Mutating a minibinder against an ArsR family regulator

The target was an ArsR family transcriptional regulator from Nitrospirota, possibly a single domain of it.

Target sequence: MEEHDAEFRRSILDYLVHHPGAKDTQEGVLNWWITAPCLDEGAERLAIEALDKLVAQGWVLKRDTSNQPIYSLNHAHLKEIRTFLTQDGNETRTS

Starting minibinder sequence: SPMTAKEVKELLVELAKAGKLTYAELQAIRRGLRASGVYTDEEIEDIIQAAIDVADELDKAAQ

A model of the two together, with the target as the first chain:
């Protein structure tokens, strides 16, 4: 459960670093930005939650439209996102 | 004969410019392009993103 959330956040960010101009609806993010083998209803909720956490963190922008929200990279945080993605599993702190 | 990825992109962009494509229709087209087996995922992503960009600009202008 928590492992999937972190996986979803990393997948979304990895996609955006490689496609910094990308914009999409929630459906598009779930189907194209996330590389999961299968999204059942529970996994979809976790993926949506992961996307919303990235919006709350300010790394993903959510623009309300007349129809559906559109998500995109917050380019102001691109360096921070790239740094986050290169730090995988290794201890980088003494505490 | 099947359209090239470039030709599909140009068609969808023109439809989007005309205000004739909703986001829901774009997602359906994306699924159809993938199901056809004719285009790579990279080609499909390029096609669909171009159309989404146009639709997004039209929506911003209408606000």
């Amino acid at each position: 459960m928590e492992e999937h959330d972190a996986e979803f956040r990393r997948s979304i960010l990895d996609y955006l670093v490689h496609h910094p101009g990308a914009k999409d609806t929630q459906e598009g993010v779930l189907n194209w930005w996330i590389t999961a083998p299968c999204l059942d209803e529970g996994a979809e909720r976790l993926a949506i939650e992961a996307l919303d956490k990235l919006v709350a963190q300010g790394w993903v922008l959510k623009r309300d439209t007349s129809n559906q929200p559109i998500y995109s990279l917050n380019h102001a945080h691109l360096k921070e996102i790239r740094t986050f993605l290169t730090q995988d599993g290794n201890e980088t702190r003494t505490s | 004969s099947p359209m090239t990825a470039k030709e599909v992109k140009e068609l969808l962009v023109e439809l989007a410019k005309a205000g004739k494509l909703t986001y829901a229709e774009l997602q359906a087209i994306r699924r159809g392009l993938r199901a056809s087996g004719v285009y790579t995922d990279e080609e499909i992503e390029d096609i669909i993103q171009a159309a989404i960009d146009v639709a997004d600009e039209l929506d911003k202008a209408a606000q």

All structures and binding outcomes here were predicted by computer rather than measured.

The first mutant carried p.Gln63Arg at the binder's C-terminus, where the glutamine hydrogen-bonded to the backbone of target Asp64. Predicted binding was essentially unchanged, and the starting design remained the parent sequence. The arginine found no lasting partner, suggesting that the original bond contributed little.

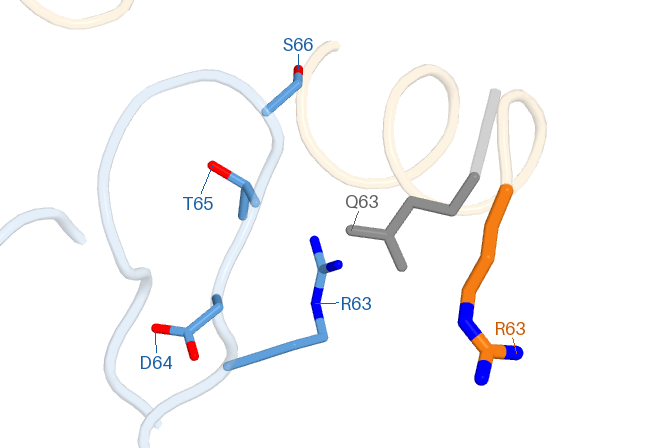
Binder p.Gln63Arg, with the old side chain in gray, the new one in orange, and target Arg63 through Ser66 in blue. Here and below, any dashes link polar atoms that lie close in one sampled model; the text follows the consensus of the predictions, so the two can differ.

In the binder's second helix, p.Gln27Thr replaced a glutamine that hydrogen-bonded to target Asp24 and Thr25 and lay against Glu27. This mutant ranked lower and was set aside. Threonine kept the Glu27 contact but lost the hydrogen bonds, probably because it was too short to reach.

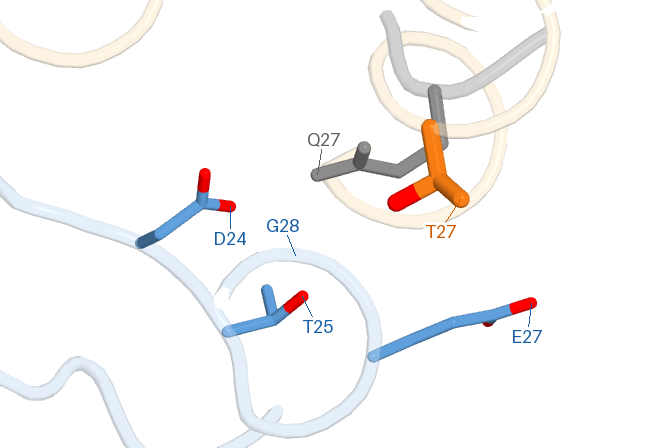
Binder p.Gln27Thr beside target Asp24, Thr25 and Glu27.

The mutation p.Glu45Arg reversed the charge of a third-helix residue resting on target Trp32. Predicted affinity rose sharply, and the mutant became the parent sequence. Arginine only grazed target Tyr15, His19 and Trp32, so direct contacts hardly explained the gain. A positive charge may have better suited a surface that included the acidic target Asp24.

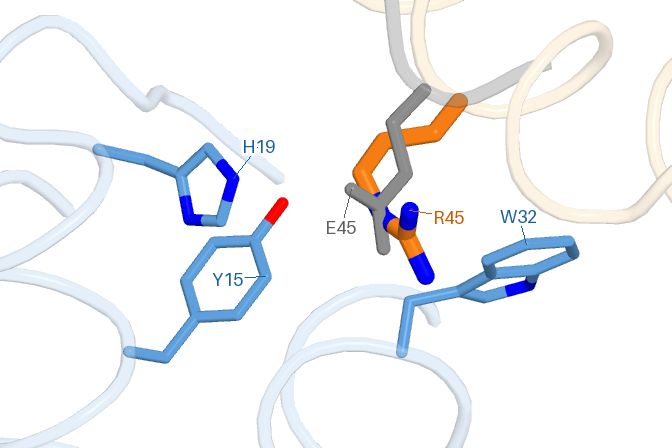
Binder p.Glu45Arg with target Tyr15, His19 and Trp32.

Next, p.Lys20Leu altered a binder loop residue with no persistent target contact. Predicted binding improved, and the mutation was carried forward. Leucine did not engage the target either, leaving the gain unexplained by contacts.

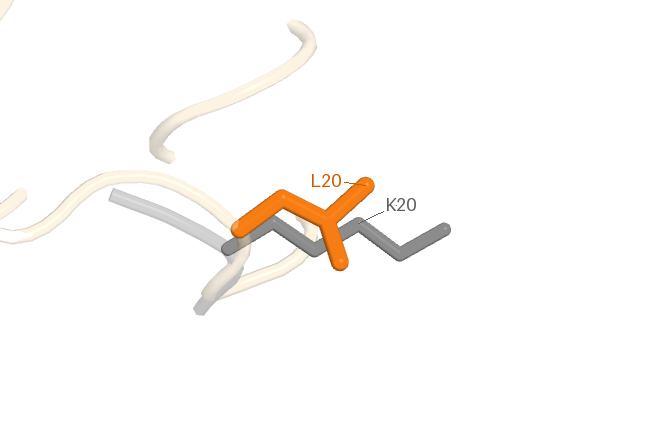
Binder p.Lys20Leu, with no target residue near enough to draw.

In this parent sequence, binder Arg45 lay against target Tyr15 and Trp32, and p.Arg45Asp exchanged it for a short, acidic residue. Predicted affinity fell, so arginine stayed. Aspartate touched Trp32 and hydrogen-bonded to Tyr15, but that apparently could not make up for arginine's length or positive charge.

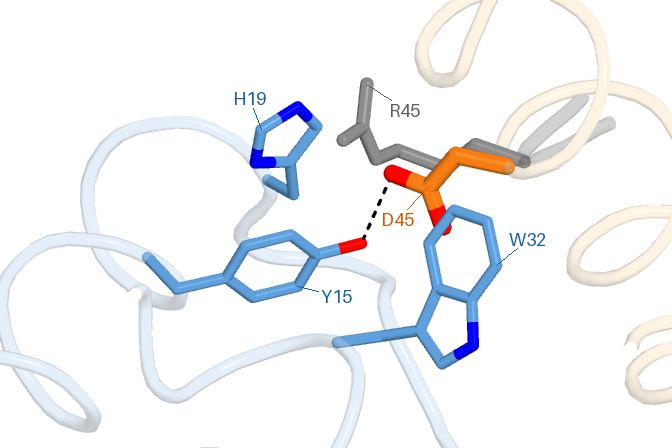
Binder p.Arg45Asp near target Tyr15, His19 and Trp32.

With p.Asp53Pro, proline replaced a third-helix aspartate that only brushed target Gly21 and Lys23. The mutant ranked lower and was dropped. Proline made no stable target contact, although the backbone of binder Ala24 gained a hydrogen bond to target Asn67. Because proline lacks the backbone hydrogen that helices use for bonding, it may have disturbed this helix.

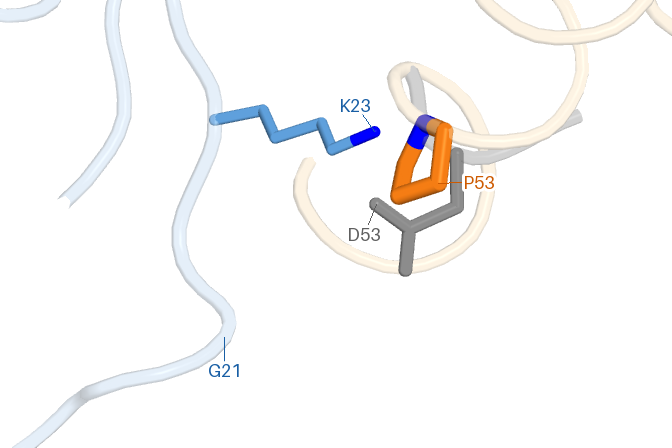
Binder p.Asp53Pro beside target Gly21 and Lys23.

Back in the second helix, p.Arg34Gln neutralized an arginine that leaned on target Trp32. Predicted binding was greatly reduced, and the parent sequence stood. Glutamine still touched Trp32, but binder Asp41 and Ile44 lost contact with that ring, and binder Arg45 with target Tyr15. Arg34 seemed to organize the surrounding patch.

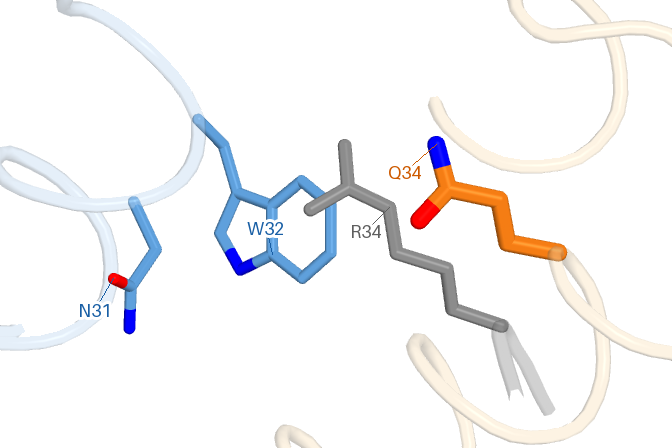
Binder p.Arg34Gln with target Asn31 and Trp32.

The reversion p.Arg45Glu put the original glutamate in place of the arginine contacting target Tyr15 and Trp32. It lowered predicted affinity and was not kept. Glutamate hydrogen-bonded to Tyr15 and met Trp32, but it also sat close to target Asp24, suggesting a cost from repulsion between negative charges.

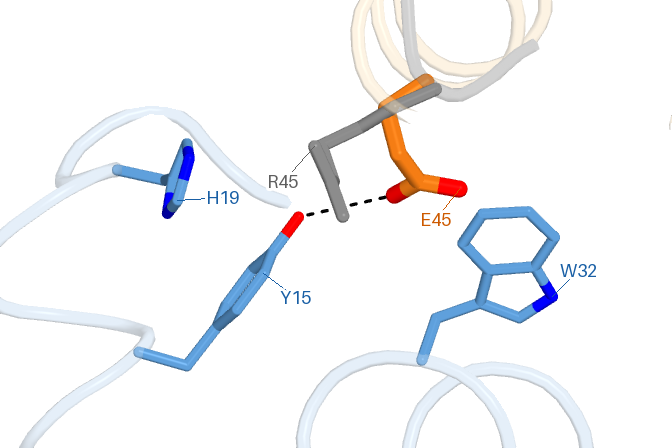
Binder p.Arg45Glu alongside target Tyr15, His19 and Trp32.

At the same position, p.Arg45Tyr offered a neutral aromatic ring where arginine met target Tyr15 and Trp32. This mutant ranked below the parent sequence. Tyrosine instead settled against target His19 and Ala22, hydrogen-bonding to the latter's backbone. Binder Asp41 and Ile44 came away from Trp32, and binder Tyr23 from target Asn67. Simply avoiding a negative charge was apparently not enough to match arginine.

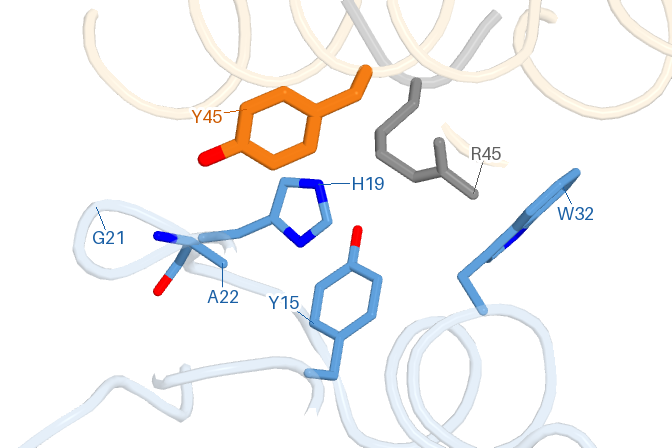
Binder p.Arg45Tyr among target Tyr15, His19, Ala22 and Trp32.

Near the end of the third helix, p.Asp59Tyr replaced an aspartate that formed a salt bridge with target Arg63, touched Thr65, and hydrogen-bonded to the side chain and backbone of Ser66. Predicted binding was reduced, and aspartate was retained. Tyrosine rested on Thr65 and Ser66 without those polar bonds, probably a poor trade on such a polar surface.

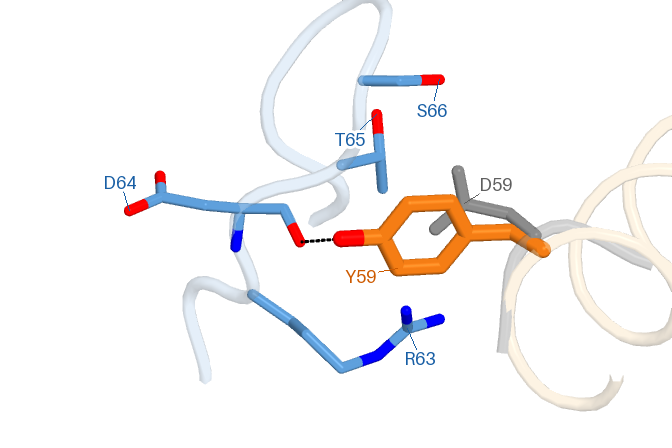
Binder p.Asp59Tyr facing target Arg63, Thr65 and Ser66.

The mutation p.Arg34Glu reversed the charge of the second-helix arginine lying on target Trp32. Predicted affinity fell steeply, and the mutant was discarded. Glutamate still reached Trp32, but binder Asp41 no longer did. As glutamine had also fared badly, the position likely depended on arginine's long, positive side chain, which can pair favorably with aromatic rings and nearby acids.

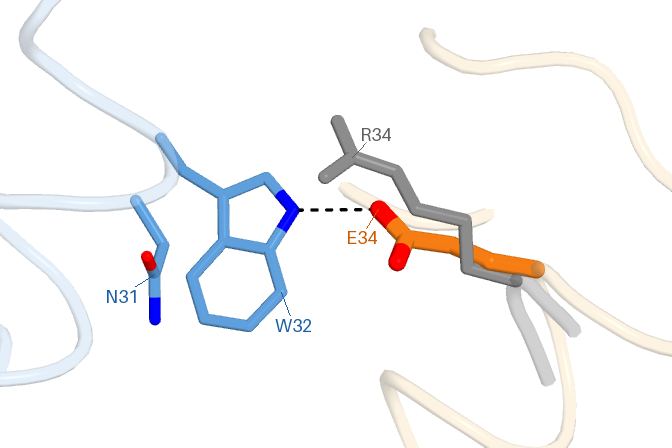
Binder p.Arg34Glu next to target Asn31 and Trp32.

In the third helix, p.Ile52Leu reshaped a hydrophobic side chain sitting against target Lys23 and Asp24. The mutant ranked about level with the parent sequence, which was kept. Leucine touched only Asp24, so the Lys23 contact here appeared dispensable.

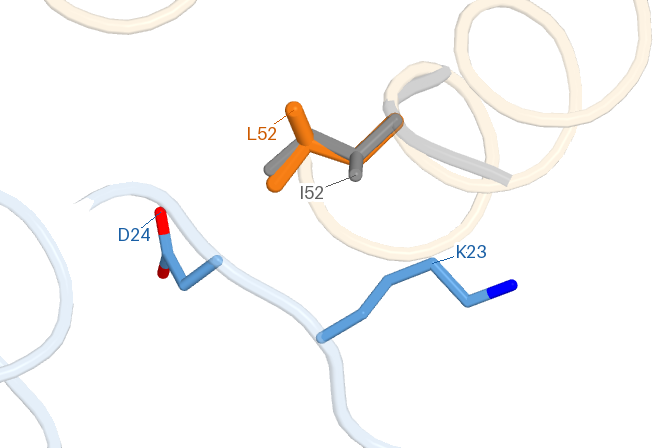
Binder p.Ile52Leu with target Lys23 and Asp24.

A turn further along, p.Asp56Ala trimmed an aspartate that lay against target Lys23 and formed salt bridges with it and target Arg63. A large drop in predicted affinity followed, and the mutation was rejected. Alanine had no consistent target contact, and binder Asp59 also lost its bridge to Arg63 and its bond to the backbone of target Ser66. Asp56 probably anchored this stretch of helix to the target's basic patch.

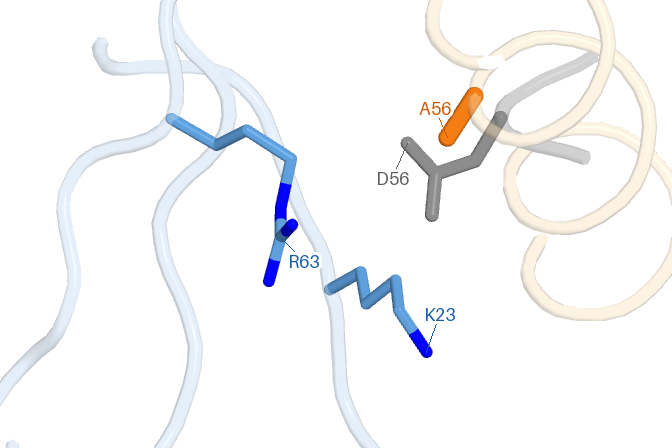
Binder p.Asp56Ala near target Lys23 and Arg63.

Then p.Lys60Asp made an acid of a third-helix lysine that touched target Arg63 and sat near the positive charges of both that residue and target Lys23. The mutant ranked far lower, so lysine remained. The new aspartate formed a salt bridge with Arg63, while binder Asp59 lost its own. The neighboring acids may have competed for that arginine, though this only partly explained so large a drop.

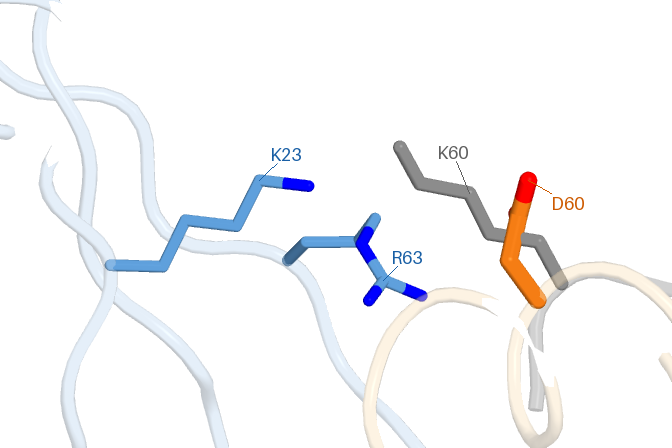
Binder p.Lys60Asp beside target Lys23 and Arg63.

In the second helix, p.Tyr23Leu replaced a ring that, in the parent sequence, contacted target Thr25, Thr65, Asn67 and Ile70. Predicted affinity rose, making this the new parent sequence. Leucine exchanged Thr65 for target Gln68, kept the other contacts, and hydrogen-bonded to Asn67 through its backbone. Binder Gln27 also nestled against Thr25, and binder Asp56 against Ile70, suggesting a closer overall fit.

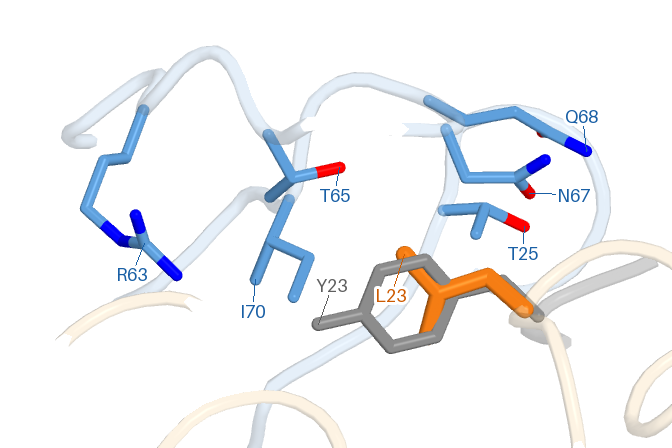
Binder p.Tyr23Leu among target Thr25, Thr65, Asn67, Gln68 and Ile70.

The mutation p.Leu23Phe restored a ring where leucine touched target Thr25, Asn67, Gln68 and Ile70. Predicted binding was about the same, and leucine stayed. Phenylalanine traded Gln68 for target Thr65 and preserved the backbone bond to Asn67. Leucine's advantage over tyrosine therefore probably owed more to that bond, or to losing the hydroxyl, than to smaller size.

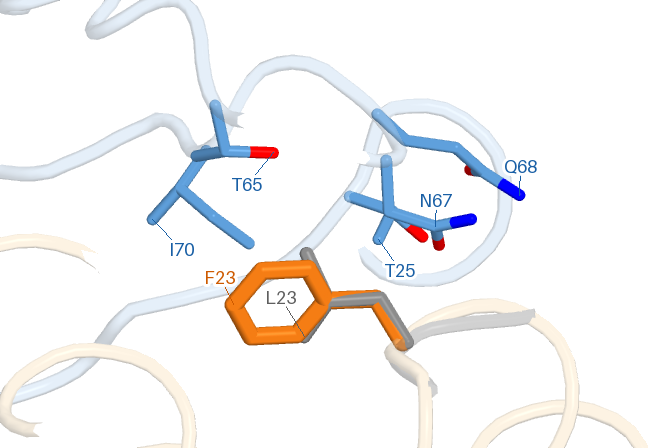
Binder p.Leu23Phe with target Thr25, Thr65, Asn67, Gln68 and Ile70.

The best design combined p.Lys20Leu, p.Tyr23Leu and p.Glu45Arg. It ranked far higher than the starting design, and its interface was predicted with confidence.

Final minibinder sequence: SPMTAKEVKELLVELAKAGLLTLAELQAIRRGLRASGVYTDEEIRDIIQAAIDVADELDKAAQ

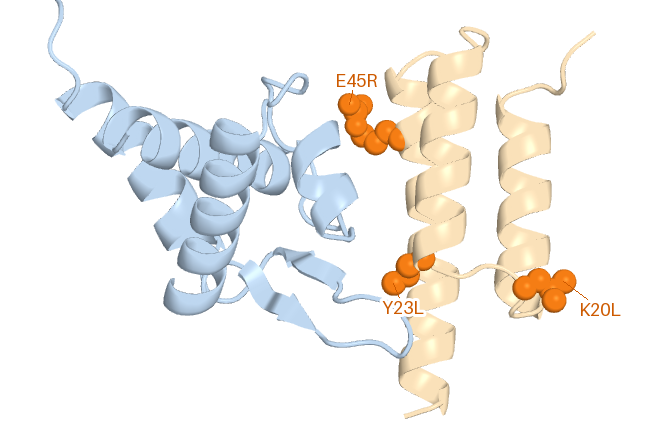
The final complex, with the target in pale blue, the binder in pale orange, and side chains that differ from the start as orange spheres.

Around target Trp32 and Tyr15, the predictions favored arginine at binder positions 34 and 45, with binder Asp41 and Ile44 also meeting the tryptophan. Opposite target Lys23 and Arg63, they favored aspartate at binder position 56 and, for Arg63 and the adjoining loop, at 59. Binder position 23 did best with a hydrophobic leucine or phenylalanine against target Thr25, Asn67 and Ile70, and position 27 with a glutamine able to hydrogen-bond to target Asp24 and Thr25. Binder Leu20 helped without a lasting target contact. Binder Arg30 and Arg31 formed salt bridges with target Asp24 and Glu27, respectively, but were never varied.

The predictions disfavored acids at binder positions 34, 45 and 60, glutamine at 34, tyrosine at 45 or 59, threonine at 27, alanine at 56, and proline within the helix at 53. A new hydrogen bond or salt bridge was not enough by itself, and the largest falls in predicted affinity all came with lost contacts at other binder positions.